User: How does this nanobody sit on its target, a virulence factor domain-containing protein from Chloroflexota?

Target: MTVGIEPEVNQETMARYQILYWEHIPIGVKATDVNGTVRENLPARFQEAVERASMRAGQTSAAAYTSMFKWGPEHEREGSAREVASAVVRELDETWNEEEALALYERGELDF

Starting nanobody: EVKLVESGGGLVQPGGSLRLSCAASGFTSDIYVMGWYRQTPGKQRDLVADILGGGATGYGDSVKGRFTISRDNTKNTVYLQMNSLKPEDTAVYYCARVEVTLDGIYQYWGQGTQVTVSS

Backbone model:
């Protein structure tokens, strides 16, 4: 193993990605590069947050529940689709705050 | 391969009870709704009860207070306890699951089980 640098790291790969939201809550990432598309769900605590939010809003029927899913804006980031999807999921898991996101969403200020 | 298998239907007297079961296998999404629908000849399938992946429940107006949906996660099975059955509850009961995935939203149906409430 070469120290600090591998040959394949010298080849730039770019991926485009989007985050799937239920109202204010992210639930998964779709990332696409020249080789294809990778999809990765966020951890279960995000789905649990969706259920709490849907109960508070009275949106527990299948139709009401499913109508709230929306893709956020497209982003671009260095890395393979797999690397980008995993990194975005990790960053969301580490930094996302439900109360802040809900407040922004309710004011129409959450970036979709 | 994904599969929903219903059981527990049958013939019962008015005022009686039945418990329907729906065993789910092969599903991988944590984001789903499972539930029961019923259909009489010539009509659409009507919602009876549903349950979200985390446990929140909903009921159709005509069954509230008489029917209870529940889930056993260790068996991947959803139940419908039907009490105080009436002749108008006679129908084919279908288990359904709506899965939300990053490819889209997909609905799956079981084979249906007949419930007949008759004097």
């Amino acid at each position: 193993m070469t120290v600090g640098i591998e040959p394949e790291v010298n080849q730039e790969t770019m991926a485009r990605y989007q985050i799937l939201y239920w109202e204010h809550i992210p639930i998964g990432v779709k990332a696409t590069d020249v080789n294809g598309t990778v999809r990765e769900n966020l951890p279960a605590r995000f789905q649990e947050a969706v259920e709490r939010a849907s109960m508070r809003a009275g949106q527990t029927s299948a139709a009401a529940y499913t109508s709230m899913f929306k893709w956020g804006p497209e982003h671009e980031r260095e890395g393979s689709a797999r690397e980008v999807a995993s990194a975005v999921v990790r960053e969301l898991d580490e930094t996302w705050n439900e109360e802040e996101a809900l407040a922004l969403y309710e004011r129409g200020e959450l970036d979709f | 391969e994904v599969k929903l298998v219903e059981s527990g239907g049958g013939l019962v007297q008015p005022g009686g009870s039945l418990r329907l079961s729906c065993a789910a296998s092969g599903f991988t999404s944590d984001i789903y709704v499972m539930g029961w629908y019923r259909q009489t000849p010539g009509k659409q399938r009507d919602l009876v009860a549903d349950i979200l992946g985390g446990g929140a429940t909903g009921y159709g107006d005509s069954v509230k207070g008489r029917f209870t949906i529940s889930r056993d996660n260790t068996k991947n099975t959803v139940y419908l306890q039907m009490n105080s059955l009436k002749p108008e509850d006679t129908a084919v009961y279908y288990c359904a699951r709506v899965e939300v995935t990053l490819d889209g939203i997909y609905q799956y149906w079981g084979q249906g089980t007949q419930v007949t409430v008759s004097s």

Reply: All structures and binding outcomes here are computed, not measured. Numbering is sequential along each chain.

In the binder's CDR1, Ile31 and Val33 meet a target patch around Tyr65. CDR2 lies against the target's Glu51, Met55 and Tyr65. In CDR3, Val100 touches target Phe69, Leu102 nestles among strand residues including target Leu20 and Trp71, and Asp103 pairs with target Arg39. Each step builds on the best design so far, the baseline.

User: Is aspartate 103 to glycine deleterious to binding?

Reply: No, it is predicted to be about neutral. The salt bridge to target Arg39 goes, as does binder Asp30's backbone hydrogen bond to target Gln47, so neither seems essential. The baseline keeps Asp103.

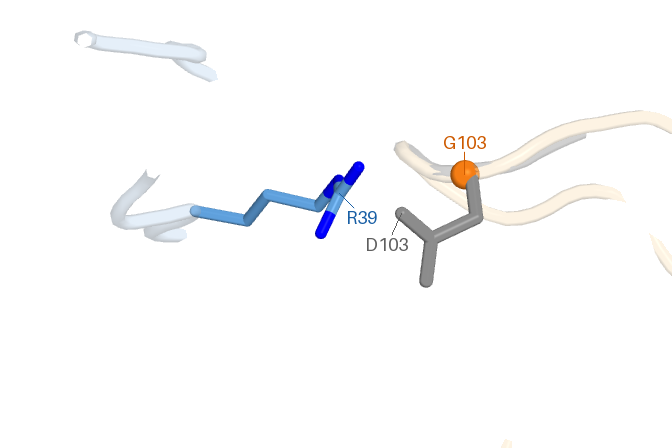
Aspartate 103 to glycine beside target Arg39, with the old side chain gray, the new orange and target residues blue. Dashes in these pictures mark polar contacts in a single prediction; the text follows the consensus of the predictions, so the two can differ.

User: Is the valine 100 to leucine variant a stronger or weaker binder than the baseline?

Reply: Weaker, by prediction. Valine rests on target Phe69, while the leucine variant cannot be placed reliably, leaving no contacts to explain the drop. Valine stays.

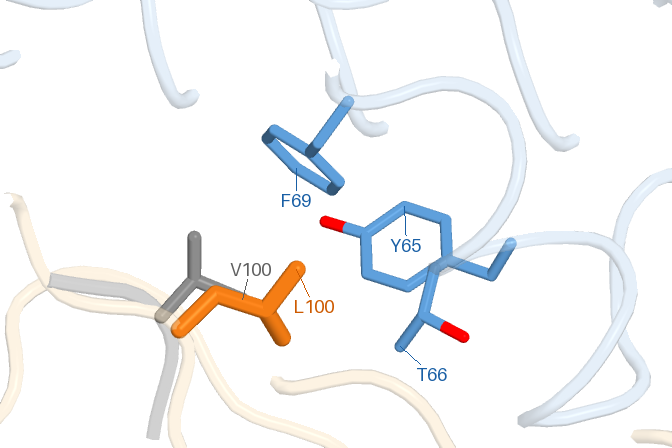
Valine 100 to leucine, near target Tyr65, Thr66 and Phe69.

User: Explain what glycine 54 to leucine does to binding.

Reply: It enhances predicted binding and joins the baseline. The backbone still hydrogen-bonds to target Glu51, and the new side chain lies against target Gln47, Glu48 and Glu51, probably covering the nonpolar stems of these polar helix residues. Elsewhere, binder Leu47 and Asp50 reach target Ser61, and Asp50 bonds to target Ala62's backbone.

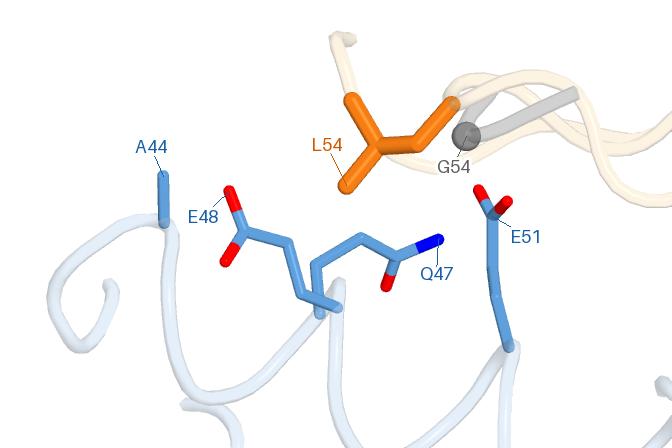
Glycine 54 to leucine, with target Gln47, Glu48 and Glu51.

User: Would valine 100 to methionine hurt how this binder sticks?

Reply: Yes, it's predicted to hurt, so valine remains. Methionine touches target Tyr65 and Thr66 as well as Phe69, but binder Leu47 loses target Ser61 and binder Val98 loses target Thr66. The longer chain may disturb the surrounding fit.

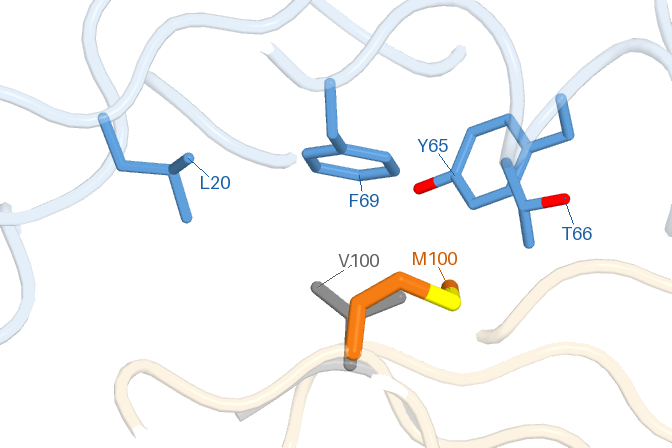
Valine 100 to methionine, among target Leu20, Tyr65, Thr66 and Phe69.

User: Label aspartate 50 to serine as gain, loss or neutral for binding.

Reply: A predicted gain, and it carries forward. Aspartate touches target Ser61 and bonds to target Ala62's backbone; serine bonds to target Thr60's backbone instead. A small, uncharged hydroxyl may be easier to bury against this loop. The gain comes despite binder Leu102 losing its backbone bond to target Arg39.

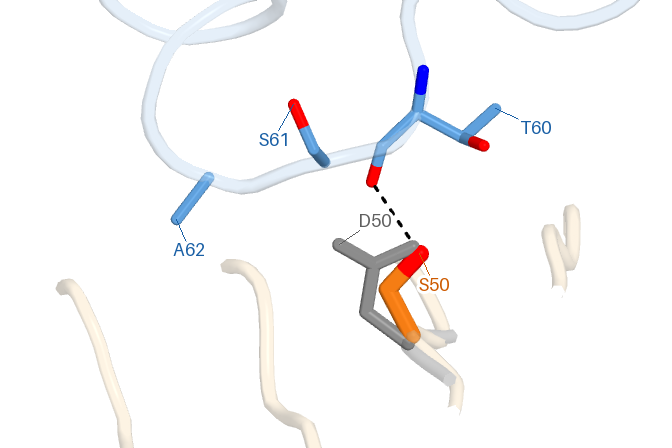
Aspartate 50 to serine, beside target Thr60, Ser61 and Ala62.

User: Tell me if alanine 56 to lysine with leucine 102 to tyrosine compromises binding.

Reply: Yes, predicted binding is severely compromised, and neither is kept. In the baseline, Ala56 contacts target Glu51 and Met55, and Leu102 sits against the target's strands. The variant has no dependable placement, and this step alone cannot apportion the blame.

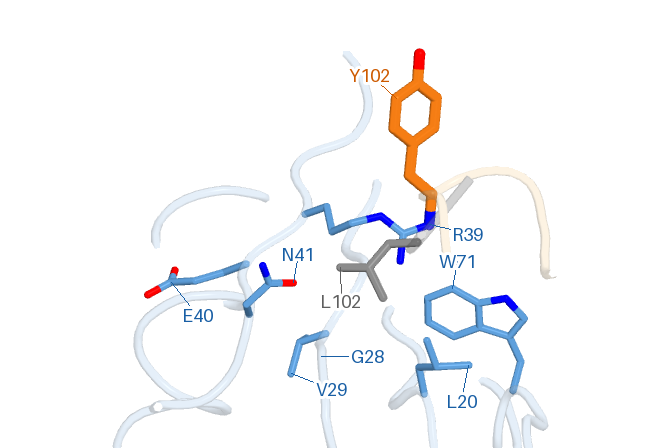
Leucine 102 to tyrosine, one of the paired mutations, near target Leu20, Arg39 and Trp71.

User: Is leucine 52 to proline deleterious?

Reply: Yes, highly so in the prediction, and leucine stays. It lies against target Glu51 and Tyr65, whereas the proline variant finds no convincing position. Proline may both remove that packing and distort CDR2.

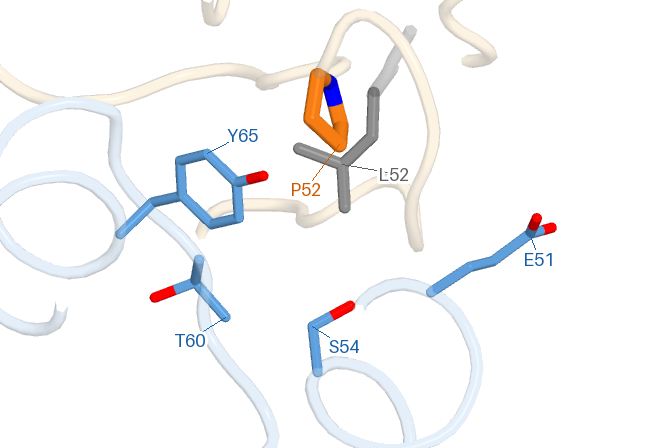
Leucine 52 to proline, with target Glu51, Ser54, Thr60 and Tyr65.

User: Does leucine 102 to proline make a stronger or weaker binder?

Reply: A far weaker one, as modelled, so the baseline holds. Leucine touches target Leu20, Gly28, Arg39, Glu40 and Trp71; proline retains only Arg39, and the binder shifts. That suggests leucine anchors CDR3.

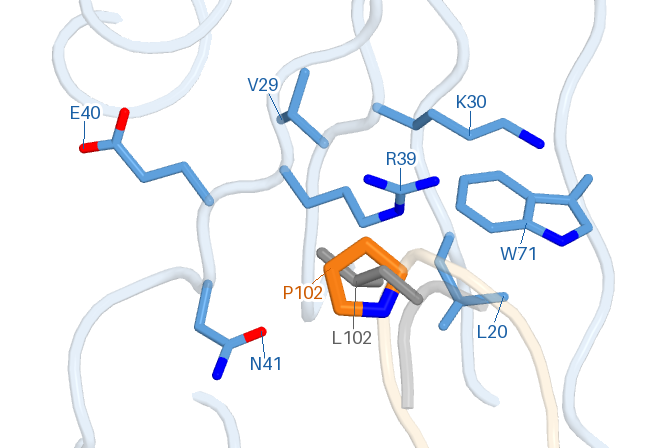
Leucine 102 to proline, near target Leu20, Arg39 and Trp71.

User: Explain what leucine 102 to aspartate does.

Reply: It greatly impairs predicted binding and is dropped. No trustworthy arrangement emerges, but a short, charged side chain is plausibly a poor substitute beside the target's nonpolar Leu20 and Trp71.

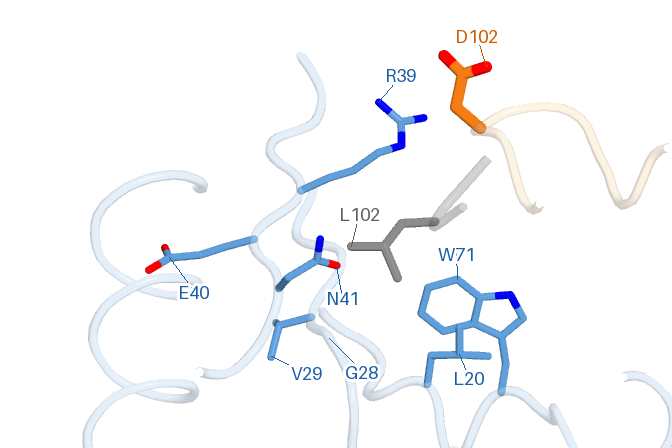
Leucine 102 to aspartate, laid onto the baseline pose near target Leu20, Arg39 and Trp71.

User: Would leucine 102 to tyrosine alone hurt binding?

Reply: Yes, it's predicted to hurt badly, again leaving the complex uncertain. The ring may be too bulky for the space leucine fills. This mutation could account for the earlier paired loss, so lysine 56's own effect is unknown. Leu102 stays.

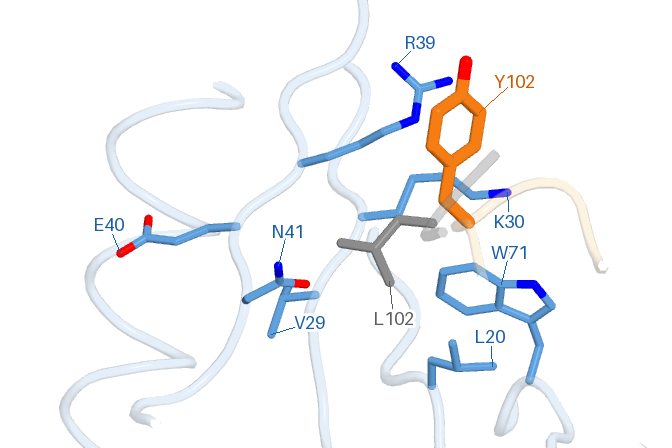
Leucine 102 to tyrosine, overlaid on the baseline pose by target Leu20, Arg39 and Trp71.

User: Label serine 50 to aspartate plus valine 98 to threonine as gain, loss or neutral.

Reply: A computed loss, so neither is adopted. Position 50 trades its bond to target Thr60's backbone for one to Ala62's, while position 98 keeps target Thr66 but loses Ala62. Undoing the favorable serine probably contributes; threonine's share isn't isolated.

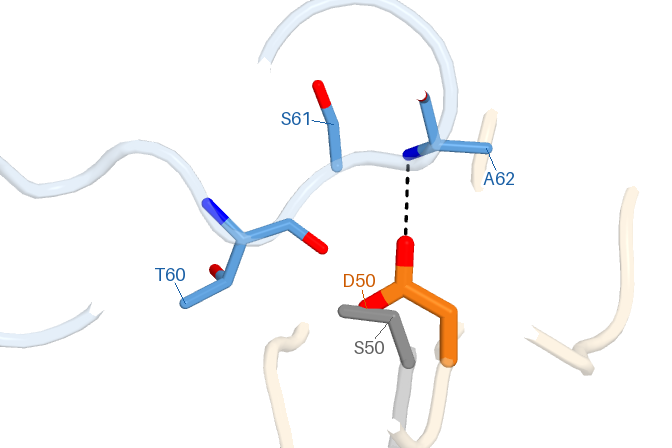
Serine 50 to aspartate, beside target Thr60, Ser61 and Ala62.

User: Tell me if threonine 57 to arginine with valine 100 to tyrosine compromises binding.

Reply: Yes, modelled binding suffers, and the baseline stands. Position 57 goes from grazing target Thr60 to grazing Met55. Tyrosine keeps target Phe69, adds Leu20 and Ile27, and hydrogen-bonds to Asn41. However, binder Val33 loses target Ala62 and binder Leu52 loses target Tyr65. The new contacts may cost a better existing fit, though either mutation could be responsible.

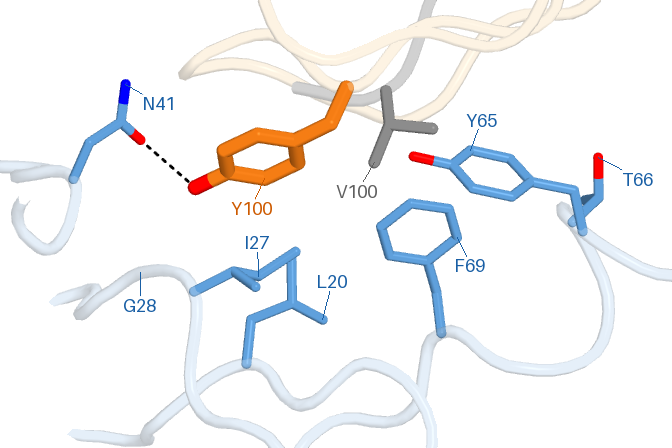
Valine 100 to tyrosine, among target Leu20, Ile27, Asn41 and Phe69.

User: Is glycine 53 to phenylalanine deleterious?

Reply: Yes, it is expected to be, and it isn't kept. Phenylalanine meets target Gln47 but gives up glycine's backbone hydrogen bond to target Glu51, perhaps because the ring prevents a close approach.

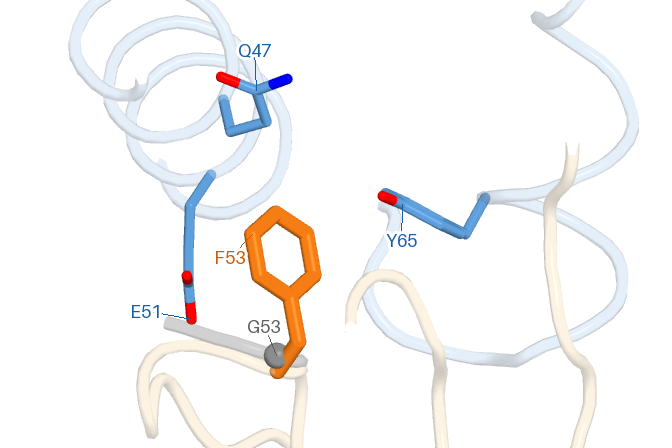
Glycine 53 to phenylalanine, near target Gln47, Glu51 and Tyr65.

User: With tyrosine 32 to tryptophan and glycine 53 to alanine, is the binder stronger or weaker?

Reply: Stronger, by prediction, and both enter the baseline. Alanine preserves the backbone bond to target Glu51. Tyrosine only brushes target Tyr65, and tryptophan makes no lasting contact. Elsewhere, binder Thr57 and Leu102 gain backbone bonds to target Thr60 and Arg39 respectively, and binder Ile105 reaches target Phe69. The benefit may be indirect, through loop shape, and neither mutation can be credited alone.

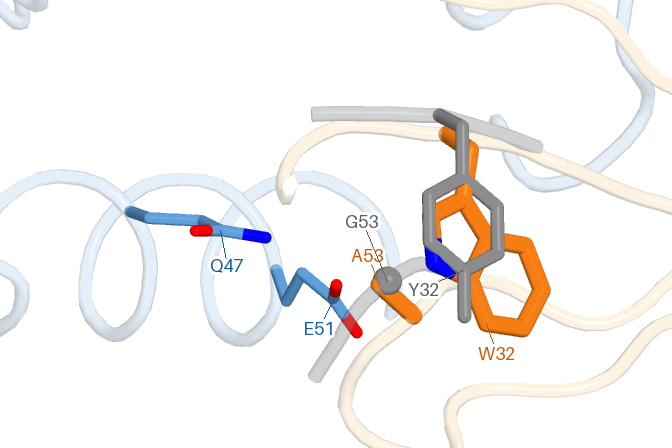
Glycine 53 to alanine and tyrosine 32 to tryptophan, with target Gln47 and Glu51.

User: Explain what threonine 101 to alanine does to binding.

Reply: It impairs predicted binding, so threonine remains. Threonine only skims target Leu20 and alanine has no steady partner, but binder Asp103 loses its salt bridge to target Arg39. Since removing that bridge is about neutral in the starting design, the contacts don't clearly explain this loss.

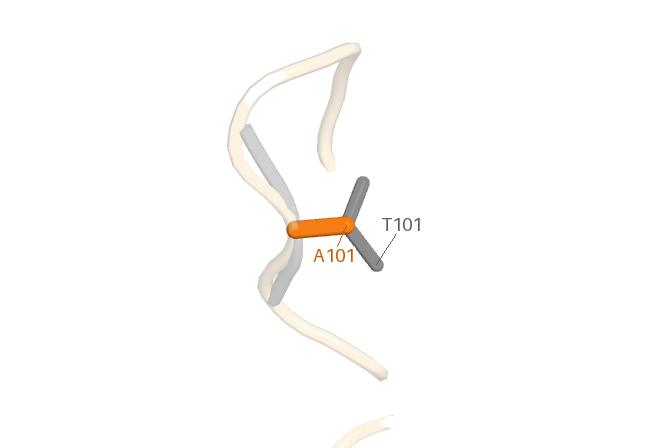
Threonine 101 to alanine, with no target residue near enough to draw.

User: Would leucine 52 to methionine hurt how it sticks?

Reply: No, the prediction shows little effect. Methionine keeps target Glu51 and Tyr65 and adds Ser54 and Thr60, while other contacts come and go, including the loss of binder Thr57's bond to target Thr60. These changes seem to cancel, and the baseline keeps leucine.

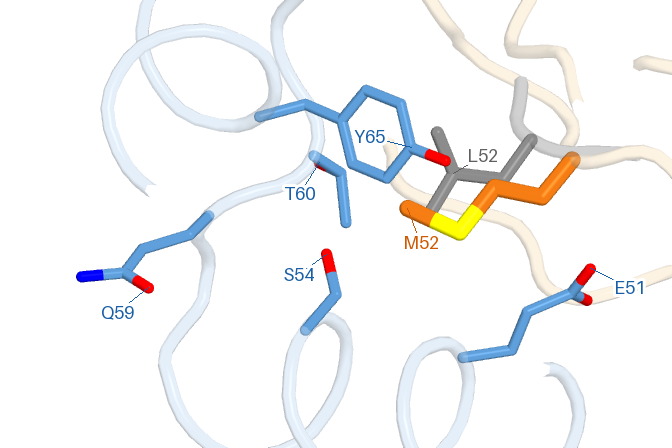
Leucine 52 to methionine, among target Glu51, Ser54, Thr60 and Tyr65.

User: Label alanine 53 to glutamate plus valine 100 to proline as gain, loss or neutral.

Reply: A large predicted loss, and both are discarded. Alanine's backbone bonds to target Glu51 and valine touches target Phe69, but the variant cannot be positioned with confidence. Glutamate might repel Glu51, or proline might bend CDR3; this step cannot separate them.

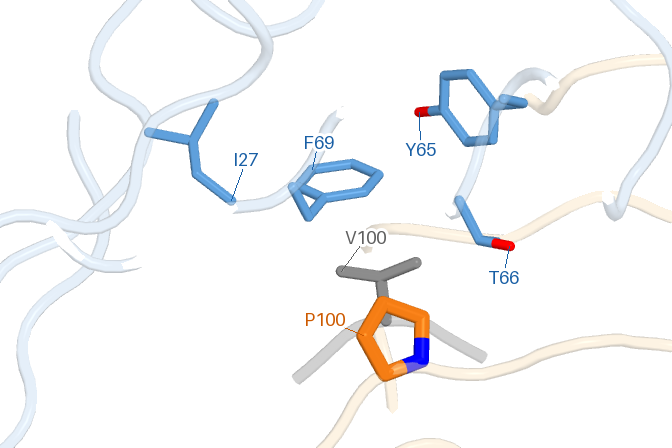
Valine 100 to proline, laid onto the baseline pose near target Ile27, Tyr65, Thr66 and Phe69.

User: Which design is best overall?

Reply: The one combining glycine 54 to leucine, aspartate 50 to serine, tyrosine 32 to tryptophan and glycine 53 to alanine. It is predicted to bind far better than the start, with a confidently modelled interface.

Its sequence is: EVKLVESGGGLVQPGGSLRLSCAASGFTSDIWVMGWYRQTPGKQRDLVASILALGATGYGDSVKGRFTISRDNTKNTVYLQMNSLKPEDTAVYYCARVEVTLDGIYQYWGQGTQVTVSS

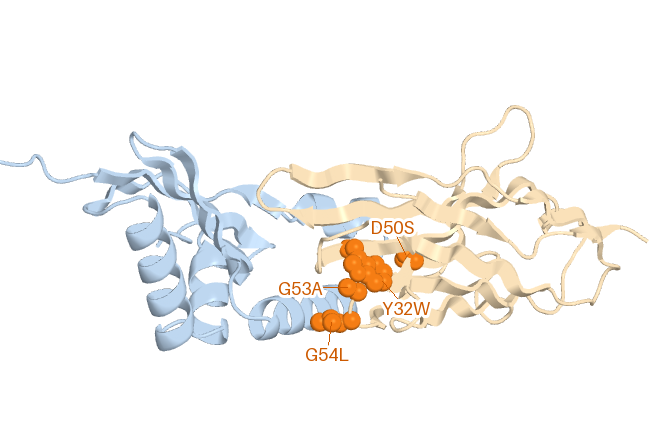
The whole final complex, with the target pale blue, the binder pale orange and side chains that differ from the start as orange spheres.

User: What does this target want from a binder?

Reply: The predictions favor nonpolar side chains of matching size: leucine at binder position 102 against target Leu20 and Trp71, valine at 100 against target Phe69, leucine or methionine at 52 against target Tyr65, and leucine at 54 along the helix bearing target Glu51. They also favor serine over aspartate at 50, beside the target's Thr60 loop, and a small residue at 53 that lets the CDR2 backbone bond to target Glu51, with alanine doing best alongside binder Trp32.

They argue against proline, aspartate or tyrosine at 102, longer side chains at 100, proline at 52, a bulky ring at 53 and alanine at 101. Extra contacts at one position are no promise of better predicted binding when others are lost to make room.